# An antibody Fv on the strands and loops of a DUF6916 protein

A tyrosine on one strand of the target, a DUF6916 domain-containing protein from Caulobacterales, was the landmark of this site, with the first two heavy-chain CDRs of an antibody Fv gathered around it. Every structure and binding outcome described here was predicted computationally, and none was measured.

Target sequence: MAADFVAPTADTFAPHVGASFRVEGGRHVLALSQVERLENQPGHGNPAFEPFVLIFSGPPGDVLAEGMHTLAREDGEGGIAHDLYLIPVHTPAPGRQDYQAVFN

Starting Fv: VH: EVQLVQSGAEVKKPGSSVKVSCKASGGTFSNHALSWVRQAPGQGLEWMGGILTKVGFTNYAQKFQGRVTITADESTSTAYMELSSLRSEDTAVYYCARRDAGGGSLRSWGQGTLVTVSS VL: NFMLTQPHSVSESPGKTVTISCTRSSGSIRWYDVYWYQQRPGSAPTTVIYRDDERPSGVPDRFSGSIDSSSNSASLTISGLKTEDEADYYCQSHKLLIFNVVFGGGTKLTVL

Predicted structure:
Amino acid sequence: MAADFVAPTADTFAPHVGASFRVEGGRHVLALSQVERLENQPGHGNPAFEPFVLIFSGPPGDVLAEGMHTLAREDGEGGIAHDLYLIPVHTPAPGRQDYQAVFN
Amino acid sequence: EVQLVQSGAEVKKPGSSVKVSCKASGGTFSNHALSWVRQAPGQGLEWMGGILTKVGFTNYAQKFQGRVTITADESTSTAYMELSSLRSEDTAVYYCARRDAGGGSLRSWGQGTLVTVSS
Amino acid sequence: NFMLTQPHSVSESPGKTVTISCTRSSGSIRWYDVYWYQQRPGSAPTTVIYRDDERPSGVPDRFSGSIDSSSNSASLTISGLKTEDEADYYCQSHKLLIFNVVFGGGTKLTVL
Repeated sequence: MAADFVAPTADTFAPHVGASFRVEGGRHVLALSQVERLENQPGHGNPAFEPFVLIFSGPPGDVLAEGMHTLAREDGEGGIAHDLYLIPVHTPAPGRQDYQAVFN
Repeated sequence: EVQLVQSGAEVKKPGSSVKVSCKASGGTFSNHALSWVRQAPGQGLEWMGGILTKVGFTNYAQKFQGRVTITADESTSTAYMELSSLRSEDTAVYYCARRDAGGGSLRSWGQGTLVTVSS
Repeated sequence: NFMLTQPHSVSESPGKTVTISCTRSSGSIRWYDVYWYQQRPGSAPTTVIYRDDERPSGVPDRFSGSIDSSSNSASLTISGLKTEDEADYYCQSHKLLIFNVVFGGGTKLTVL
């Protein structure tokens, strides 16, 4: 909780594309479907850090509220849980609800 | 409903900086994206950048990169936009606007802050 | 990067119907939410349509939004025009990152 935080990078998540993540505190399981690297912007935090977006996909209907959620790989692989700010986005594809998490 | 109240109008000289504040009340500040949008006289709306206040993620329009800094102070429910190296074409009304949770709409807008840049 | 192109102005008589277009230059418009804002002189914008076709509480049902994937455009339709509808109207959409906002150039609606 008060332990040192090691900031994740796009490479932290890239090996896990396709994996399922359990959302703590409920029954949601989301698949990490995409890691999108963004152009680093001047005047933001650590200029050597490459900002990125994670896209998670889950079932439709019971949409997670926008906000902080703790996600961990469902199968126990890949280390520690991650606290992510998830943004539900309008998802036209039937049978899917997408979420974005951003890092910089 | 969140209300956004901005700082007052400013008159600035070219080459200086301006810092506009935007104070939120009546709701949660930390779970929303806040954007800064400007409008030059007789012109359209121009997005400058935004901040996702809970995690401090910022993103700026390419036009303003290097000149704009957006910050937020959760303890005072106040966001700030600072624009440096001002030019006469930066004369505009500057709005803060908040995206509500669960949507992409800029539903809550501040009243606007007129910044006039003249010699 | 993409642009949203709107007509510079439209006009129509009270009681008639007007449609304001918003064409996205790249990326399919159906994959990104479209929002519409009304701005009266001297005032901040207010939302009249969100998520392509949804109306906020308090917006009259004569305002409607639609998407046409074949022309890669969104439309704001105002039926039963009233003189109070005279305003500037902006469409807005986003890139992959939902809070990375792009506005259309705006349309001045005149009700004559």

Numbering is sequential along each chain. The prefixes H: and L: mark the antibody's heavy and light chains, and residues without a prefix belong to the target. Each mutant was made from the best design so far, the parent, and compared with it.

In the starting model, CDR-H2 reached from that tyrosine, Tyr85, to the target's C terminus and the Gln41 loop. CDR-H3 met Glu66, CDR-L1 faced the His90 loop, and CDR-L3 lay against Gln100.

## The His90 loop, Tyr85 and Glu66

The first mutant was L:Trp31Leu, in CDR-L1. Predicted binding was essentially unaffected, and the parent was kept. The tryptophan had rested on Pro92 and Ala93, whereas leucine only grazed Pro92, and H:Ala101 also lost its contact with Glu66. Apparently the large indole contributed little by covering this loop.

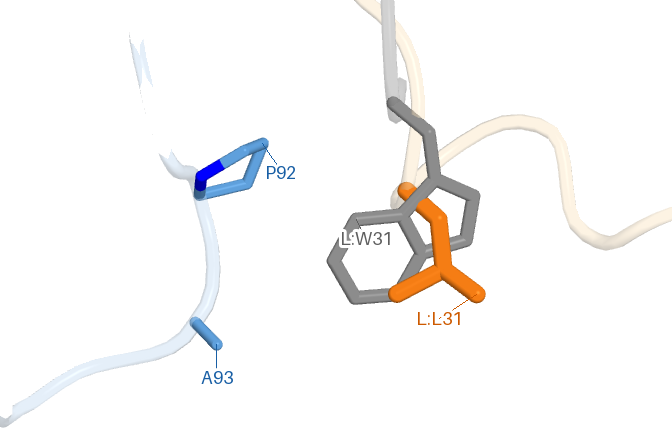
L:Trp31Leu beside Pro92 and Ala93, with the old side chain in gray, the new one in orange and target residues in blue. These views use one predicted model apiece and draw its polar contacts as dashes; the text follows the consensus of the predictions, so the two can differ.

The H:Leu52Phe mutant, in CDR-H2, was predicted to be a worse binder than the parent and was dropped. Leucine had packed against Tyr85, but with phenylalanine the complex could not be modelled with confidence. Aromatic rings often pair well, though here the wider, more rigid side chain may have lacked room.

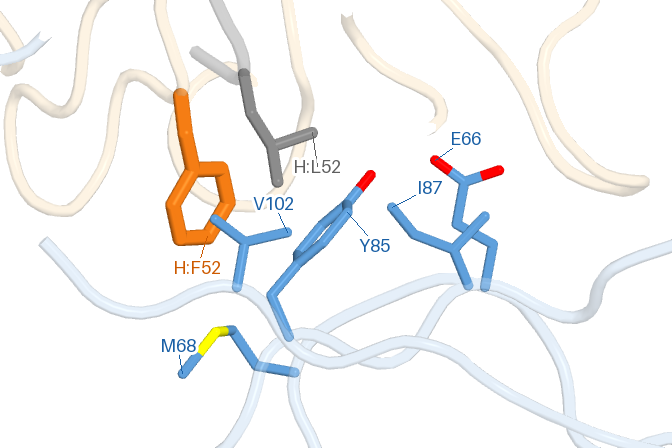
H:Leu52Phe with Glu66, Met68, Tyr85, Ile87 and Val102 of the target.

Under L:Asp33Ser, in CDR-L1, the computed affinity hardly moved, so the aspartate stayed. It had both touched His90 and hydrogen-bonded to it, and serine kept only the packing. Elsewhere H:Gln65 gained a hydrogen bond to Gln41 and L:Ile98 settled against Gln100, while H:Ala101 left Glu66. Either the bond to histidine was worth little or these adjustments offset its loss.

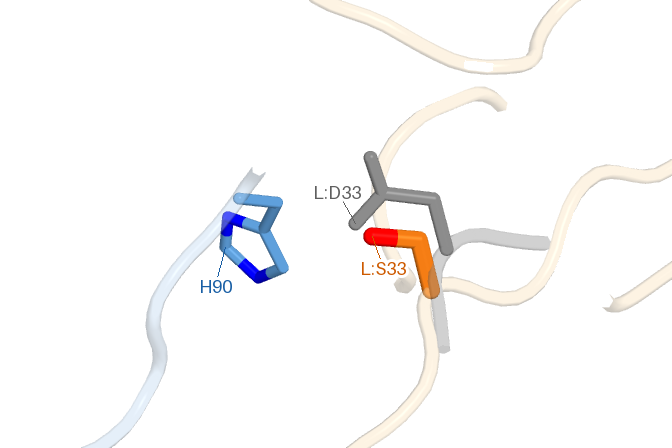
L:Asp33Ser next to His90 of the target.

According to the structural model, H:Gly102Ser in CDR-H3 decreased binding, and glycine was retained. Its backbone had made a hydrogen bond to Glu66, and the mutant gave no reliable bound arrangement to compare. Glycine permits close approaches and backbone angles that other residues resist, so even a small side chain may have disturbed the loop.

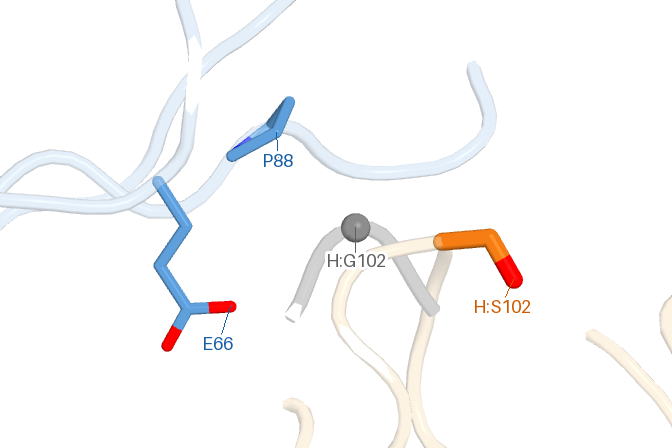
H:Gly102Ser with Glu66 and Pro88 of the target.

Next came the CDR-H2 pair H:Lys54Trp/H:Phe57Trp. Predicted binding was greatly diminished, and neither replacement was kept. The lysine had lain against Tyr85, and the phenylalanine among Leu38, Val102, Phe103 and Asn104. The placement of the tryptophans was uncertain. Crowding seemed a likely cause, but the loss could not be assigned to either position.

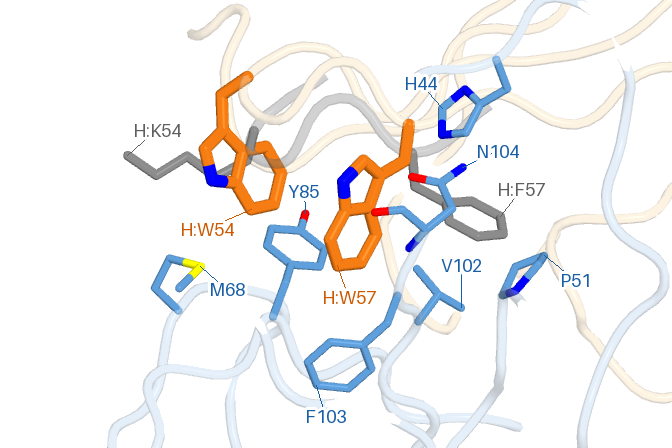
H:Lys54Trp/H:Phe57Trp laid onto the parent's pose, with target residues including Met68, Tyr85, Val102, Phe103 and Asn104.

The H:Val55Tyr mutant, in the same loop, was modelled as a far worse binder than the parent and was set aside. Valine had been in contact with Tyr85, and tyrosine yielded no trustworthy complex. As at H:Leu52, the result suggested that the space around the target's ring suited a compact aliphatic group better than another ring.

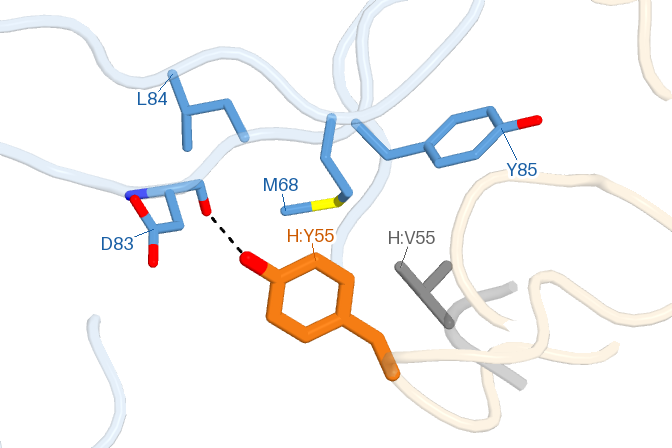
H:Val55Tyr with Met68, Asp83, Leu84 and Tyr85 of the target.

Under H:Lys54Val/L:Trp31Ser, the predicted affinity moved upward, and this mutant became the parent. Valine preserved the lysine's contact with Tyr85, while serine gave up the packing on Pro92 and Ala93 and only brushed His90 and Pro92. A short nonpolar side chain may have met the tyrosine at less cost than a flexible, charged one. Neither replacement was tested alone, however, so the gain belonged to the pair.

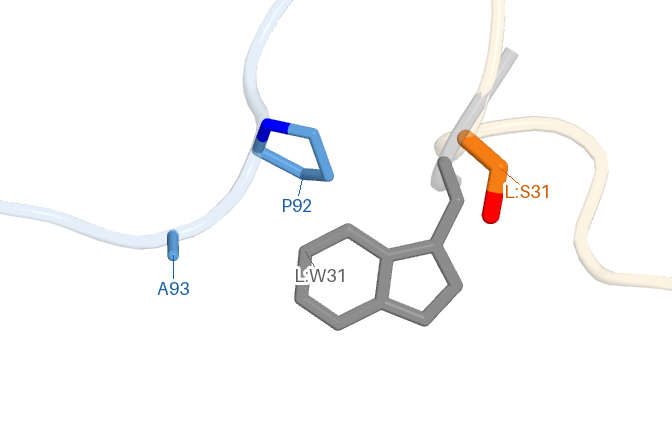
The L:Trp31Ser replacement beside Pro92 and Ala93 of the target.

In the model, H:Asp100Phe/L:Arg30Phe left binding about the same, and the pair was not carried forward. In CDR-H3, the aspartate had scarcely reached Glu66, and phenylalanine found no consistent partner. In CDR-L1, a backbone hydrogen bond to His90 gave way to a ring against Pro92, and in CDR-L3 L:Ile98 lost contact with Ile87. The added hydrophobic surface seemed merely to exchange some contacts for others.

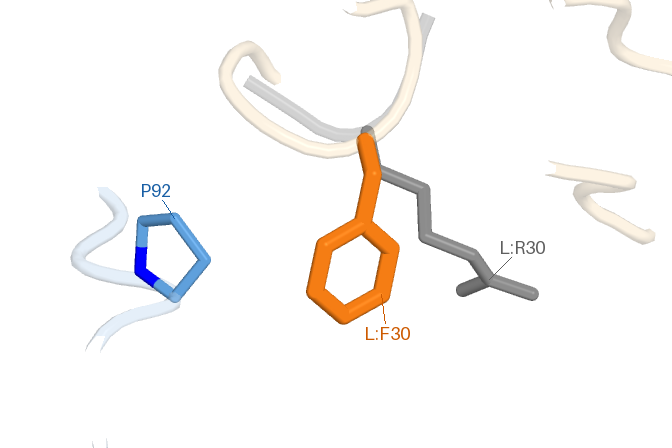
The L:Arg30Phe replacement beside Pro92 of the target.

## The Ile87 patch and the Gln41 loop

The next mutant was L:Ile98Val, in CDR-L3. Computed binding was practically unaffected, and isoleucine stayed. Valine kept the contact with Val89 and the backbone hydrogen bond to Gln100 but no longer reached Ile87. Farther away, H:Tyr60 came off Pro42, and H:Gln65 lost its bond to the Asn40 backbone. A slightly smaller branched hydrophobe appeared sufficient here.

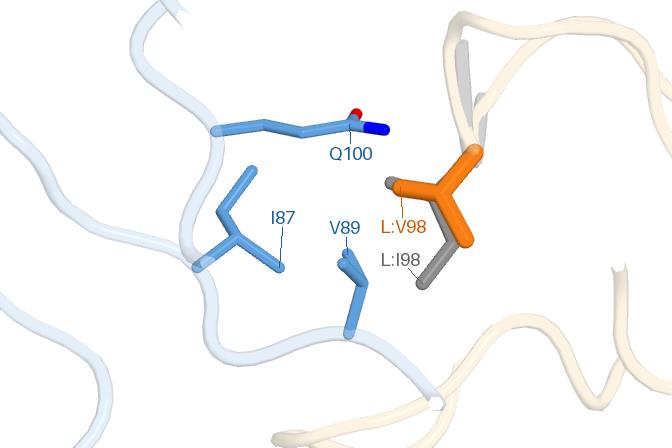
L:Ile98Val with Ile87, Val89 and Gln100 of the target.

The H:Asn59His mutant, in CDR-H2, was predicted to bind better than the parent and took its place. The asparagine, hydrogen-bonded to Gln41 in the starting model, made only a glancing contact with it in the parent. Histidine packed against that glutamine, although the bond from H:Gln65 to the Asn40 backbone was lost. The flat imidazole probably offered the loop a broader surface than the short amide had.

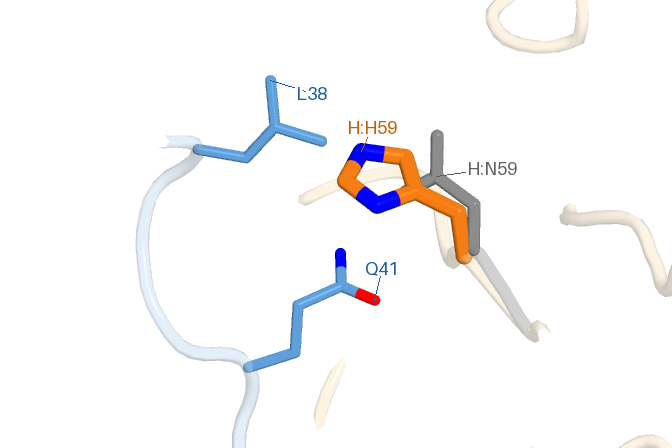
H:Asn59His with Leu38 and Gln41 of the target.

## The C-terminal patch and Tyr85

Under H:Phe57Thr, the modelled affinity fell steeply, and the parent stood. The phenyl ring had joined Leu38 to the target's terminal stretch of Val102, Phe103 and Asn104, whereas the threonine mutant could not be placed with confidence. A small, partly polar residue presumably left much of this largely hydrophobic patch uncovered.

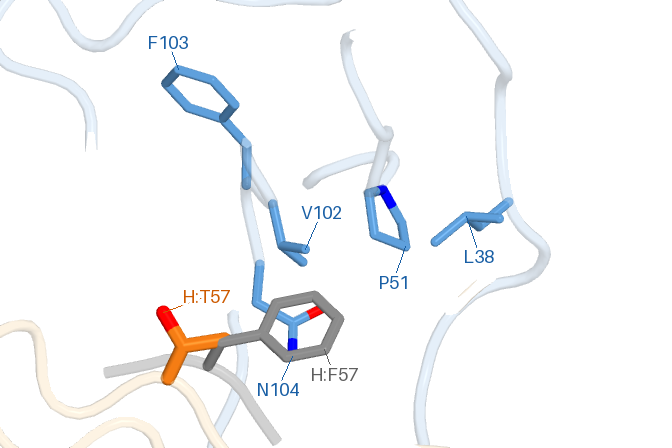
H:Phe57Thr with Leu38, Pro51, Val102, Phe103 and Asn104 of the target.

According to the model, H:Asn31Ser in CDR-H1 increased binding, and the replacement was carried forward. Asparagine had made a backbone hydrogen bond to Tyr85, and serine packed against that residue instead. The smaller side chain may have fitted more easily, but the contacts alone did not explain the gain.

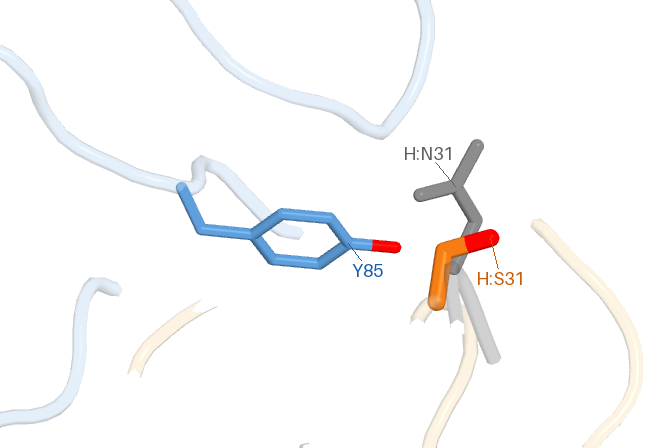
H:Asn31Ser beside Tyr85 of the target.

Then H:Phe57Val was examined. Predicted binding was sharply diminished, so phenylalanine remained. Valine still touched Val102, Phe103 and Asn104 but fell short of Leu38, while H:Ser31 gained a backbone hydrogen bond to Tyr85. Taken with the similarly sized threonine, this suggested that being nonpolar was not enough, and that the patch called for the reach and flat face of the phenyl ring.

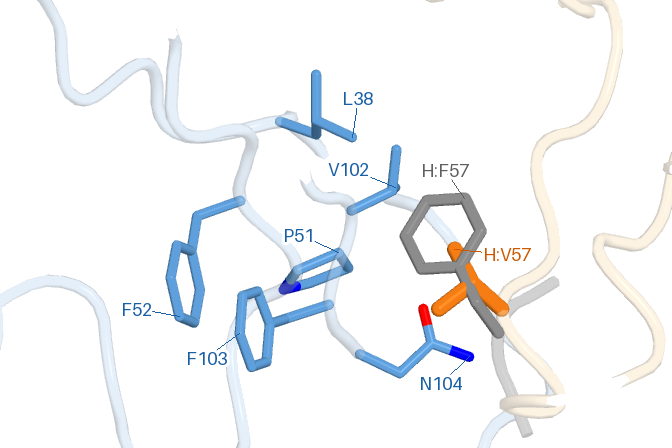
H:Phe57Val with Leu38, Pro51, Phe52, Val102, Phe103 and Asn104 of the target.

## CDR-L3 against Gln100

The L:Ile98Gln mutant was computed to be a far worse binder than the parent and was discarded. Isoleucine had covered Ile87 and Val89 while its backbone bonded to Gln100, but glutamine held no lasting contact. The Fv shifted on the target. H:Val55 met Tyr85 as H:Leu52 left it, H:Gln62 came off Asn40, and the salt bridge from H:Arg99 to Glu66 broke. Since valine had been tolerated, the likely trouble was a polar amide on a nonpolar patch that helped orient the whole antibody.

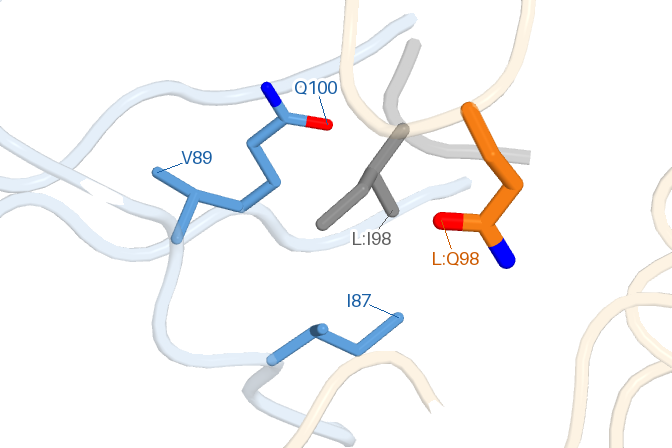
L:Ile98Gln with Ile87, Val89 and Gln100 of the target.

Under L:Leu96Tyr, the expected affinity moved downward, and leucine was kept. Both residues lay against Glu36 and made a backbone hydrogen bond to Gln100. The mutant even added backbone bonds from H:Ser31 to Tyr85 and from H:Thr58 to Asn104, so the contacts did not account for the loss.

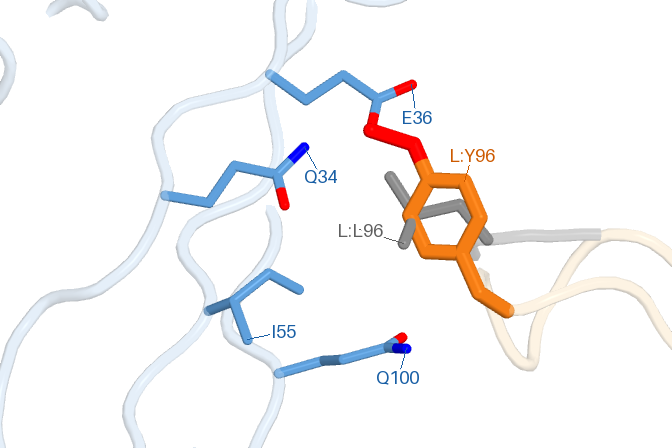
L:Leu96Tyr with Gln34, Glu36, Ile55 and Gln100 of the target.

## The interface as a whole

The best design carried H:Asn31Ser/H:Lys54Val/H:Asn59His/L:Trp31Ser. It was predicted to bind far better than the starting Fv, and its interface was modelled with confidence. In that complex H:Val54 reached Met68 as well as Tyr85, and H:His59 touched Leu38 as well as Gln41.

Final Fv: VH: EVQLVQSGAEVKKPGSSVKVSCKASGGTFSSHALSWVRQAPGQGLEWMGGILTVVGFTHYAQKFQGRVTITADESTSTAYMELSSLRSEDTAVYYCARRDAGGGSLRSWGQGTLVTVSS VL: NFMLTQPHSVSESPGKTVTISCTRSSGSIRSYDVYWYQQRPGSAPTTVIYRDDERPSGVPDRFSGSIDSSSNSASLTISGLKTEDEADYYCQSHKLLIFNVVFGGGTKLTVL

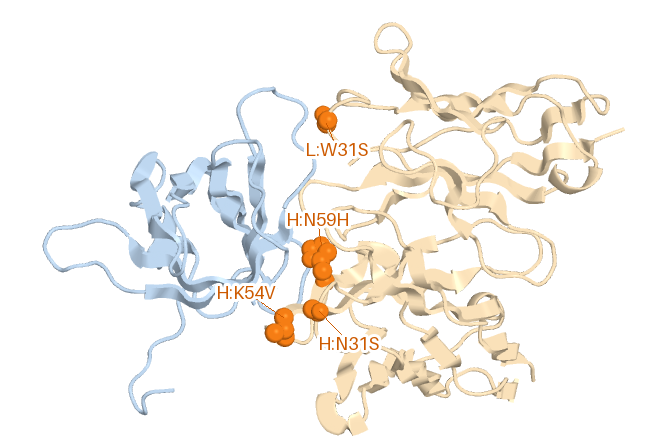
The whole final complex, with the target in pale blue, the binder in pale orange and the side chains that differ from the start as orange spheres.

The predictions favored two hydrophobic anchors: phenylalanine at H:57, spanning Leu38 and the C terminus, and isoleucine or valine at L:98, against Val89 with its backbone bonded to Gln100. Around Tyr85 they favored modest side chains, namely H:Ser31, H:Leu52, H:Val55 and, as part of a pair, H:Val54. Histidine suited H:59 beside Gln41, and leucine suited L:96 beside Glu36. At Glu66, glycine was preferred at H:102, alongside a salt bridge from H:Arg99, a residue that was never varied. CDR-L1 appeared the most forgiving part of the interface.

The changes to avoid, on these predictions, were new aromatic bulk around Tyr85 or at L:96, a side chain even as small as serine at H:102, a small residue at H:57 and a polar one at L:98.